# Sequential changes to a minibinder for MraZ from Algimonas

The target is the transcriptional regulator MraZ from Algimonas, and the binder is a minibinder of 67 residues.

Target sequence: MFLSTSTNTIDAKGRTSVPSAFRDTVGDDAAIFVWPSMRGEFLEGGGKALMESIQCEIFDRVSDGSLSPEQAEAQQVMLLGEARRLGYDKTGRFVLPEAFRDHAALTDAATFVGLGNRFQIWNPAAHENRKAEMRERVKNTPLVMGIVRPS

Starting binder sequence: SAALAAFLILMRGFFQLVLNAPDENDFEDEEEYEEQVKKNDEIRAKFAKEFKELAEEIEEEEEEAAQ

Backbone model:
């Protein structure tokens, strides 16, 4: 599972590092798959298993008629058409493409956010703002399963 | 239908292009790596065009069948 949040620097050539905890999850593939999010100015990513599960879901839904071929084509082009396989070295270093850095407004650092079967890559300041916004939503919405907010 | 079957085959092929995209660490020569990225991108663009054409063909077939 991709867990925890960490911030790594980006050098002048666009190199940054995959957090060591994420590398443990990826394993021997030594590569991540990243694409610009359609939901905001951040990047989405995961390992090969995530990519396989996405393809299986799209395939199954086209096959059973719950997703039209036009909708599937749009998802393939917008999501997987923009996706890049980014290999990293034994210390986790890889080059983050300029188009991705532009999409997420990344300059000298990137925040990696683990979300279980996937992760996100954020501008650090934007992630802090997003966290503050989400905290406000939780404060105004009852939590399921008895999670208690600080009062 | 034959168009739907072709569409599903292209979906799997496109997915394989993404999974097996060139990895900089597999190449010692940056020029060779960049050439393989360019080839991969060109093939992905061709698949995107074929997706669109097949999706339109399937929609036309479904509209005709519904008449």
């Amino acid at each position: 599972m991709f867990l925890s949040t960490s911030t790594n620097t980006i050098d002048a050539k666009g190199r940054t590092s995959v957090p060591s905890a994420f590398r443990d999850t990826v394993g021997d593939d030594a590569a991540i798959f990243v694409w610009p999010s359609m939901r905001g100015e951040f990047l989405e990513g995961g390992g090969k298993a995530l990519m396989e599960s996405i393809q299986c879901e799209i395939f199954d839904r086209v096959s059973d008629g719950s997703l039209s071929p036009e909708q599937a084509e749009a998802q393939q082009v917008m999501l997987l058409g923009e996706a890049r396989r980014l290999g990293y070295d034994k210390t986790g270093r890889f080059v983050l493409p300029e188009a991705f850095r532009d999409h997420a407004a990344l300059t000298d650092a990137a925040t990696f956010v683990g979300l279980g079967n996937r992760f996100q890559i954020w501008n650090p300041a934007a992630h802090e703002n997003r966290k503050a916004e989400m905290r406000e939503r939780v404060k105004n919405t009852p939590l399921v399963m008895g999670i208690v907010r600080p009062s | 239908s034959a168009a739907l079957a072709a569409f599903l085959i292209l979906m799997r092929g496109f997915f394989q292009l993404v999974l097996n995209a060139p990895d900089e660490n597999d190449f010692e020569d940056e020029e060779e790596y960049e050439e393989q990225v360019k080839k991969n991108d060109e093939i992905r663009a061709k698949f995107a065009k074929e997706f669109k054409e097949l999706a339109e063909e399937i929609e036309e077939e479904e509209e005709e069948a519904a008449q």

Every structure and every ranking below is computed by a model rather than measured, so whether any of these designs really binds is unknown.

Round 1. The changes are E24→F, in the loop between the binder's two helices, and R44→F, in helix 2. The variant ranks level with the parent, which is kept. Both changes replace a charged side chain with a large aromatic one. The model does not settle on a placement for the binder before or after them, so there are no dependable contacts to compare, and the result goes unexplained.

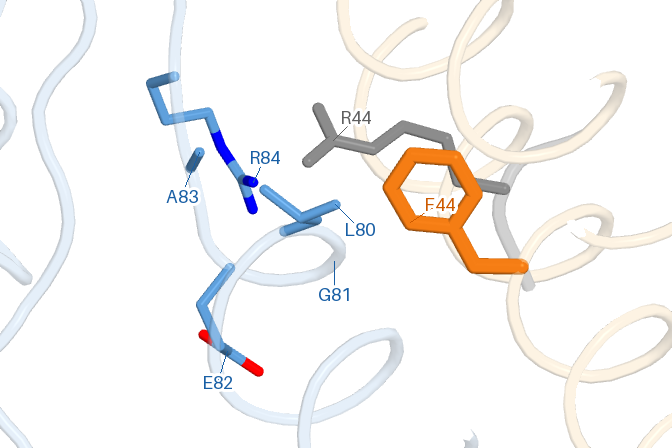
Close-up of R44→F with target residues L80, G81, E82, A83 and R84; the old side chain is gray, the new one orange and the target blue. Only one of the repeated predictions is pictured each time, with dashes for its possible hydrogen bonds; a bond that most other predictions lack is treated as absent in the text.

Round 2. The changes are R12→F and L19→M, both in helix 1. The predicted ranking is essentially unchanged, and the parent stays. In the variant, F12 only grazes the target's Q55, while M19 packs against F33, K48 and M51 of the target. The parent still lacks a reliable placement, so it is unclear whether these contacts are new. Methionine is nonpolar like leucine, which may be why position 19 accepts the exchange without visible cost.

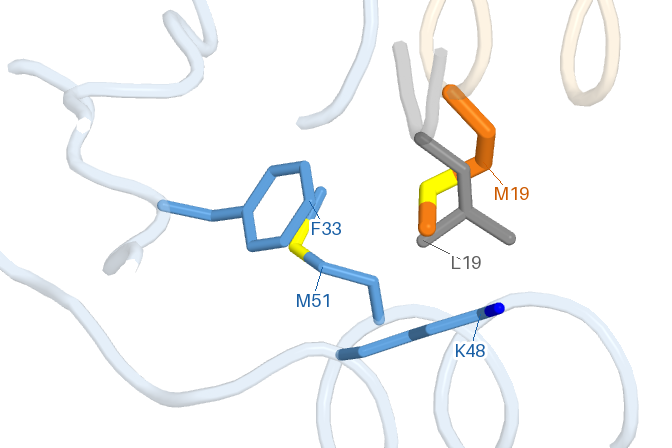
Close-up of L19→M with target residues F33, K48 and M51.

Round 3. The changes are L8→M, in helix 1, and D23→H, in the loop. The variant is computed to be neither better nor worse than the parent, and neither change is carried forward. The first swaps one nonpolar side chain for another; the second removes a negative charge. Neither residue has a trustworthy position against the target in either design, so the contacts cannot say why the ranking holds still.

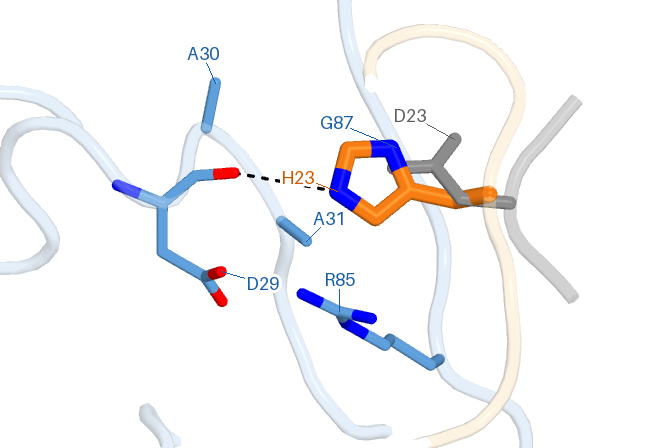
Close-up of D23→H with target residues D29, A30, A31, R85 and G87.

Round 4. The changes are E24→T, in the loop, and E62→R, near the end of helix 2. This variant is a better predicted binder than the parent, and both changes are carried forward. T24 now packs against the target's V95, and R62 lightly touches P69. A small, uncharged side chain probably suits the nonpolar V95 better than an acid does. The two changes arrive together, however, so the gain cannot be assigned to either.

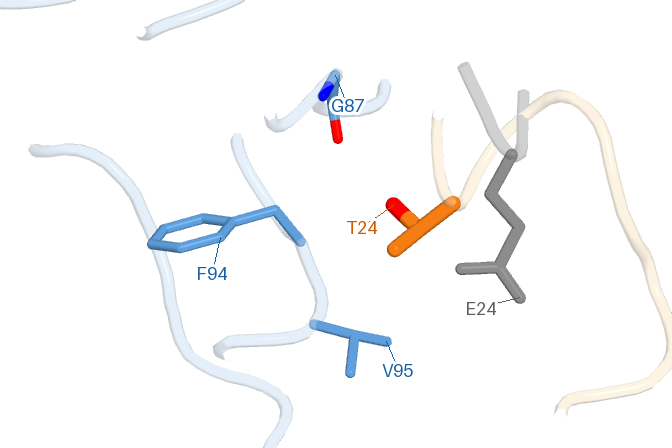
Close-up of E24→T with target residues G87, F94 and V95.

Round 5. The changes are M11→F, in helix 1, and A55→M, in helix 2. The variant ranks lower than the new parent, which is kept. In the parent, M11 packs against I58, F59 and Q76 of the target, and its backbone hydrogen-bonds to Q55; A55 rests against P69. The variant has no dependable placement in which to look for these contacts. Both new side chains are bulkier than the old, so crowding is a possible cause, though the pair cannot be separated.

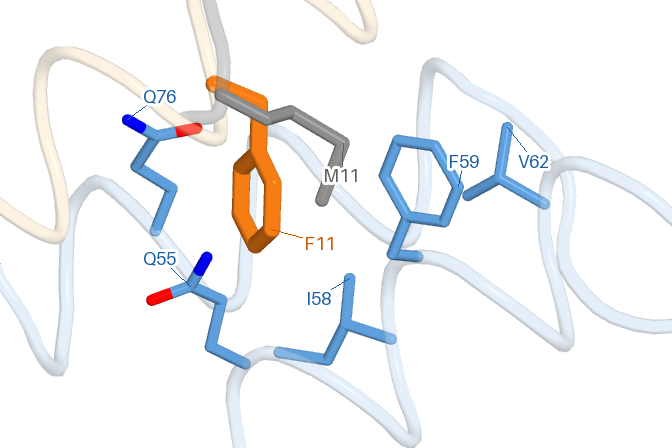
Close-up of M11→F with target residues Q55, I58, F59, V62 and Q76.

Round 6. The changes are F14→M, in helix 1, and R44→S, in helix 2. Together they are expected to hurt, and the parent remains. F14 packs against the target's Q76, L80 and G81. The side chain of R44 hydrogen-bonds to the backbone of L80, G81 and A83, although it also lies near the like-charged R84. The variant's own contacts are unresolved. Serine is much shorter than arginine and probably cannot make the same set of hydrogen bonds, but the loss of the ring at 14 may matter as much.

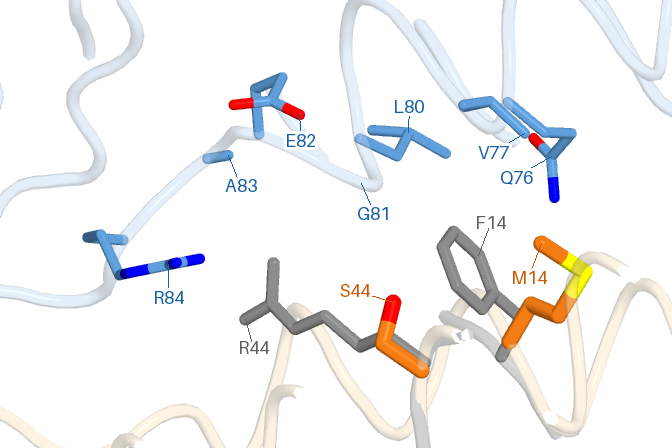
Close-up of R44→S and F14→M, with the variant laid onto the earlier design's pose, and target residues Q76, V77, L80, G81, E82, A83 and R84.

Round 7. The changes are L8→K and F14→Y, both in helix 1. The variant ranks about equal to the parent, and neither change is kept. L8 packs against F59 and V62 of the target; K8 keeps F59, gives up V62 and gains a hydrogen bond to S63. Y14 holds the same three neighbors as F14: Q76, L80 and G81. Elsewhere, E59 gains packing against P69 and R62 a hydrogen bond to the backbone of V62, while R44 loses its bond to the backbone of A83 and F51 its packing against Q76. Tyrosine is aromatic like phenylalanine, which probably explains why the contacts at 14 survive.

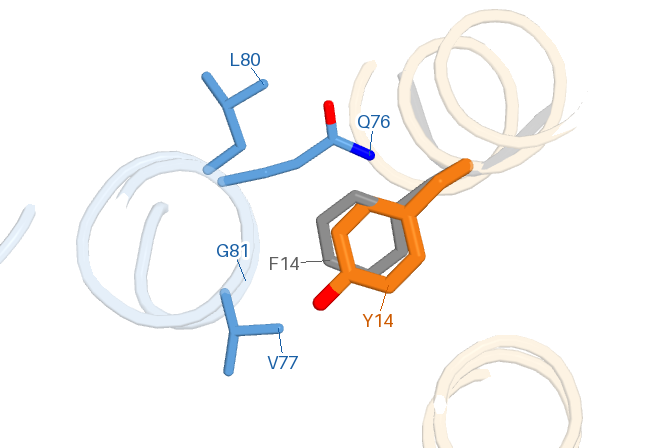
Close-up of F14→Y with target residues Q76, V77, L80 and G81.

Round 8. The changes are D41→E and R62→M, both in helix 2. This variant is a poorer predicted binder, and the parent stays. D41 forms a salt bridge with the target's R84, while R62 only brushes P69. Glutamate keeps the negative charge but is longer, so the fit around R84 may depend on length as well as charge. The variant's placement is too uncertain to check this, and the change at 62 may contribute.

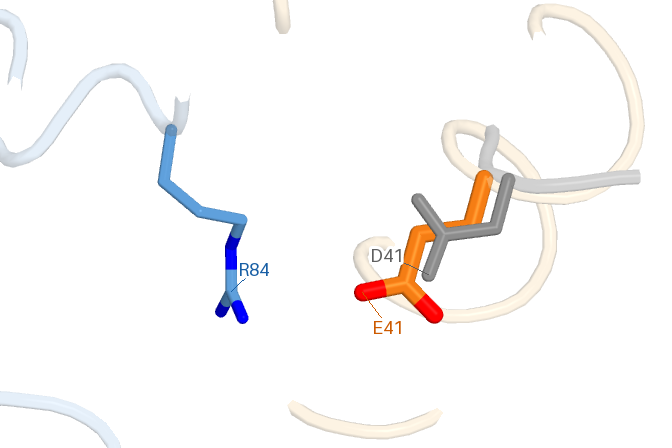
Close-up of D41→E with target residue R84.

Round 9. The changes are F14→L, in helix 1, and I58→D, in helix 2. They are computed to be unfavorable together, and the parent is retained. F14 packs against Q76, L80 and G81 of the target, and I58 packs against P69. Aspartate puts a charge where a nonpolar side chain had met a nonpolar proline, a likely penalty. Leucine at 14 also gives up the aromatic ring, and with no reliable placement for the variant the two effects cannot be told apart.

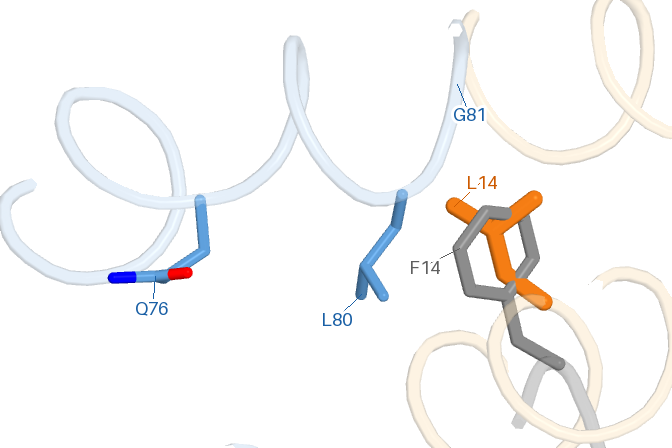
Close-up of F14→L with target residues Q76, L80 and G81.

Round 10. The changes are F7→M, in helix 1, and D41→N, A48→G and K52→L, all in helix 2. The variant is predicted to bind worse than the parent, which is kept. In the parent, F7 packs against V62, P69 and A72 of the target, D41 pairs with R84, A48 just reaches E73 and V77, and K52 lies along E73. Asparagine has no charge to offer R84, and leucine none to offer E73, so lost charge pairing is a plausible part of the drop. Four changes at once leave their shares unknown.

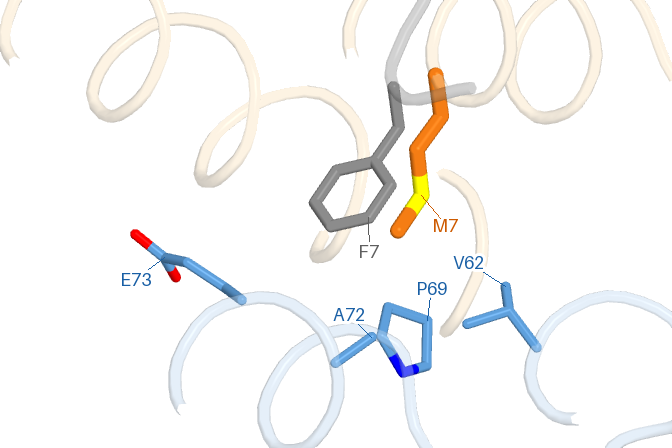
Close-up of F7→M with target residues V62, P69, A72 and E73.

Round 11. The changes are L8→Q, in helix 1, and A55→D, in helix 2. The variant ranks far lower, and the parent holds. L8 packs against F59 and V62 of the target, and A55 against P69. Both replacements are polar, and the acid at 55 in particular probably sits badly against proline. Since K8 was tolerated in round 7, polarity at position 8 is not a sufficient explanation by itself.

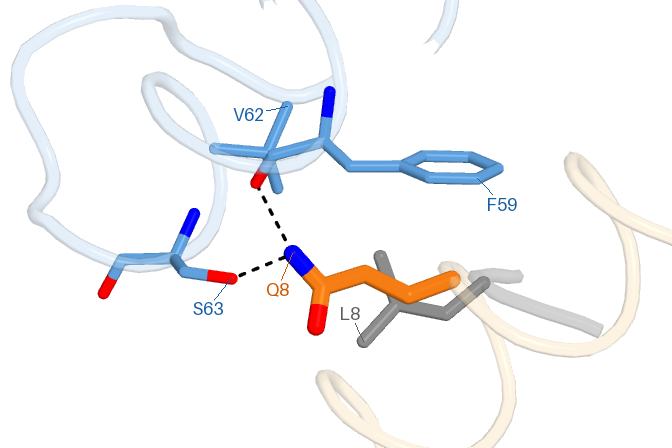
Close-up of L8→Q with target residues F59, V62 and S63.

Round 12. The changes are L8→I, in helix 1, and E59→D, in helix 2. Again the variant is a poorer predicted binder, and the parent goes forward unchanged. L8 meets F59 and V62 of the target, while E59 lies near E70, which carries the same charge. Both replacements are conservative: isoleucine is still nonpolar, and aspartate still acidic. The variant's contacts are not resolved, and those of the parent do not account for the drop.

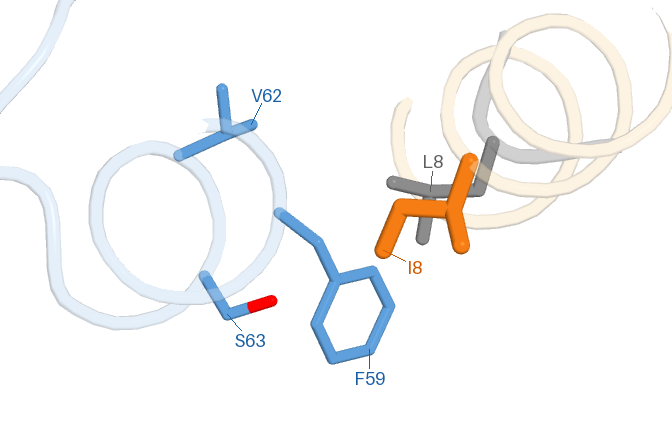
Close-up of L8→I with target residues F59, V62 and S63.

Round 13. The changes are Y33→F and A55→M, both in helix 2. They are expected to hurt, and the parent stays. Y33 has no lasting contact with the target, whereas A55 packs against P69. The larger methionine may crowd that spot, an inference that also fits round 5, where A55→M came with a different partner. Neither round tests it alone.

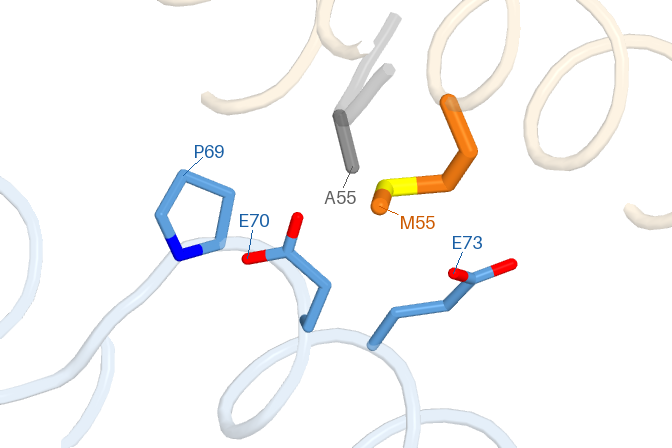
Close-up of A55→M with target residues P69, E70 and E73.

Round 14. The changes are F7→L and F14→L, in helix 1, D23→E, in the loop, and D41→N, in helix 2. The variant ranks below the parent and is set aside. F7 packs against V62, P69 and A72 of the target, and F14 against Q76, L80 and G81. D23 forms a salt bridge with R85 and a hydrogen bond to the backbone of G87, and D41 pairs with R84. Two rings and one charge are removed, any of which could plausibly cost binding in the model; the variant's unsettled placement does not show which.

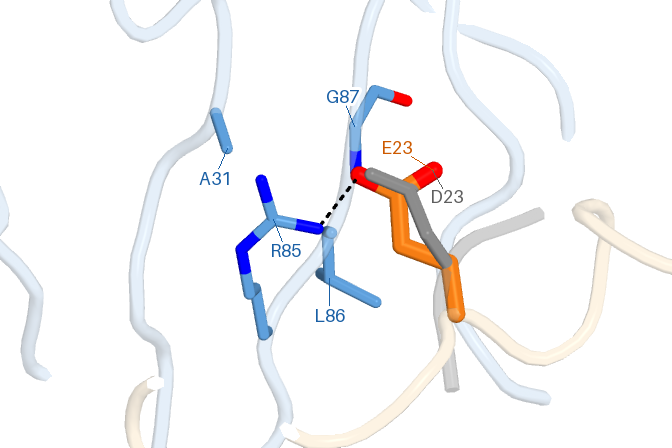
Close-up of D23→E with target residues A31, R85, L86 and G87.

Round 15. The changes are F15→L, in helix 1, A21→G and D23→S, in the loop, and V37→L, in helix 2. This variant is predicted to bind far better than the parent, and all four changes are carried forward. L15 keeps the neighbors of F15: M51, E52 and Q55 of the target. The backbone of G21 hydrogen-bonds to R85, which A21 only skimmed. S23 loses the salt bridge with R85 but keeps the hydrogen bond to the backbone of G87 and packs against L86. L37 packs firmly against R84, where V37 had slight contact, perhaps because leucine is longer. Elsewhere, F7 trades V62 and P69 for E73, M11 gains Q55 and L19 gains M51. No single change can claim the improvement.

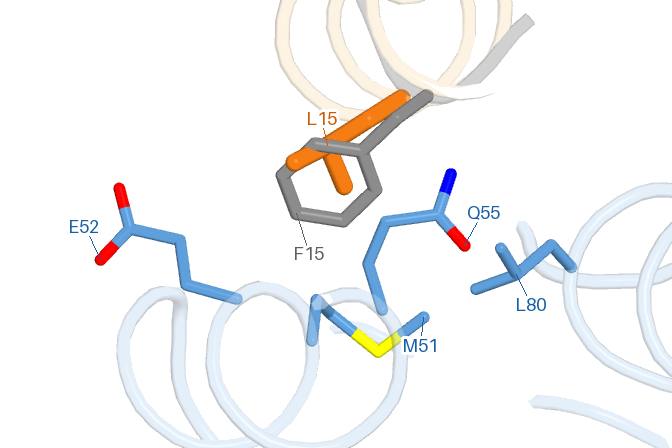
Close-up of F15→L with target residues M51, E52, Q55 and L80.

Round 16. The changes are L8→P and F14→L, in helix 1, and F51→L and E59→K, in helix 2. The variant ranks far lower than the parent, which is kept. P8 retains F59 of the target but loses V62; L14 keeps L80 but loses Q76 and G81; L51 only skims E73 and Q76, where F51 packs against both. K59 exchanges P69 for the oppositely charged E70, and L15 gains L80. Proline tends to disrupt helices, which may add to the thinner packing, but the shares remain unknown.

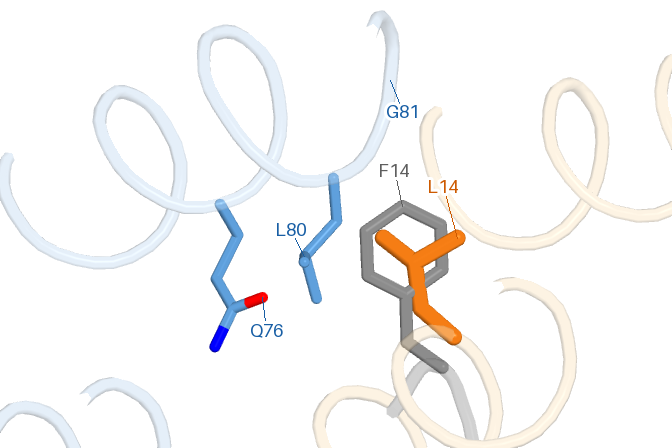
Close-up of F14→L with target residues Q76, L80 and G81.

The overall best is the design from round 15, which ranks far above the starting sequence. It carries E24→T, E62→R, F15→L, A21→G, D23→S and V37→L.

Final binder sequence: SAALAAFLILMRGFLQLVLNGPSTNDFEDEEEYEEQLKKNDEIRAKFAKEFKELAEEIEEEREEAAQ

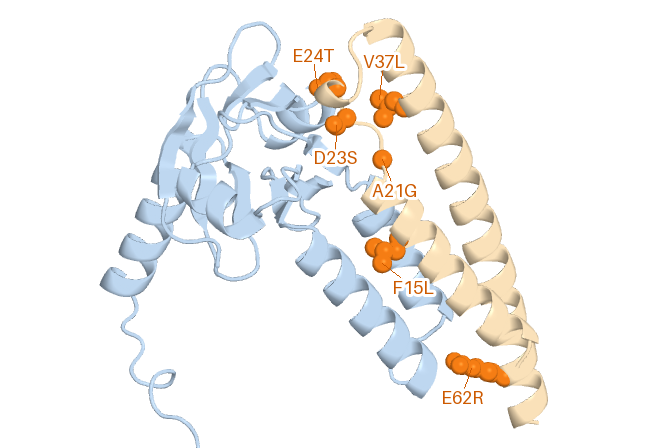
The whole final complex, with the target pale blue, the binder pale orange and the side chains that differ from the start shown as orange spheres.

For this target, the predictions favor a mostly nonpolar face on helix 1. Binder residues F7, L8, M11, F14, L15 and L19 cover a surface that includes the target's F59, M51 and L80. Position 14 appears to want an aromatic ring: tyrosine holds its contacts, while every variant with leucine or methionine there ranks lower, always alongside other changes. Leucine serves well at 15. Position 8 is less clear, since lysine is tolerated but glutamine, isoleucine and proline all appear in poorer variants.

In the loop, the best design has glycine at 21, serine at 23 and threonine at 24, small residues that meet R85, L86, G87 and V95 of the target. On helix 2, D41 is best left as aspartate opposite R84, since glutamate and asparagine occur only in poorer variants. R44 reaches the target's backbone around L80 to A83, though its own worth is never isolated. Near P69, the predictions favor keeping A55 small and I58 nonpolar; acids at either position, or methionine at 55, are best avoided. Because every round combined changes, these are preferences to test one at a time, not settled rules.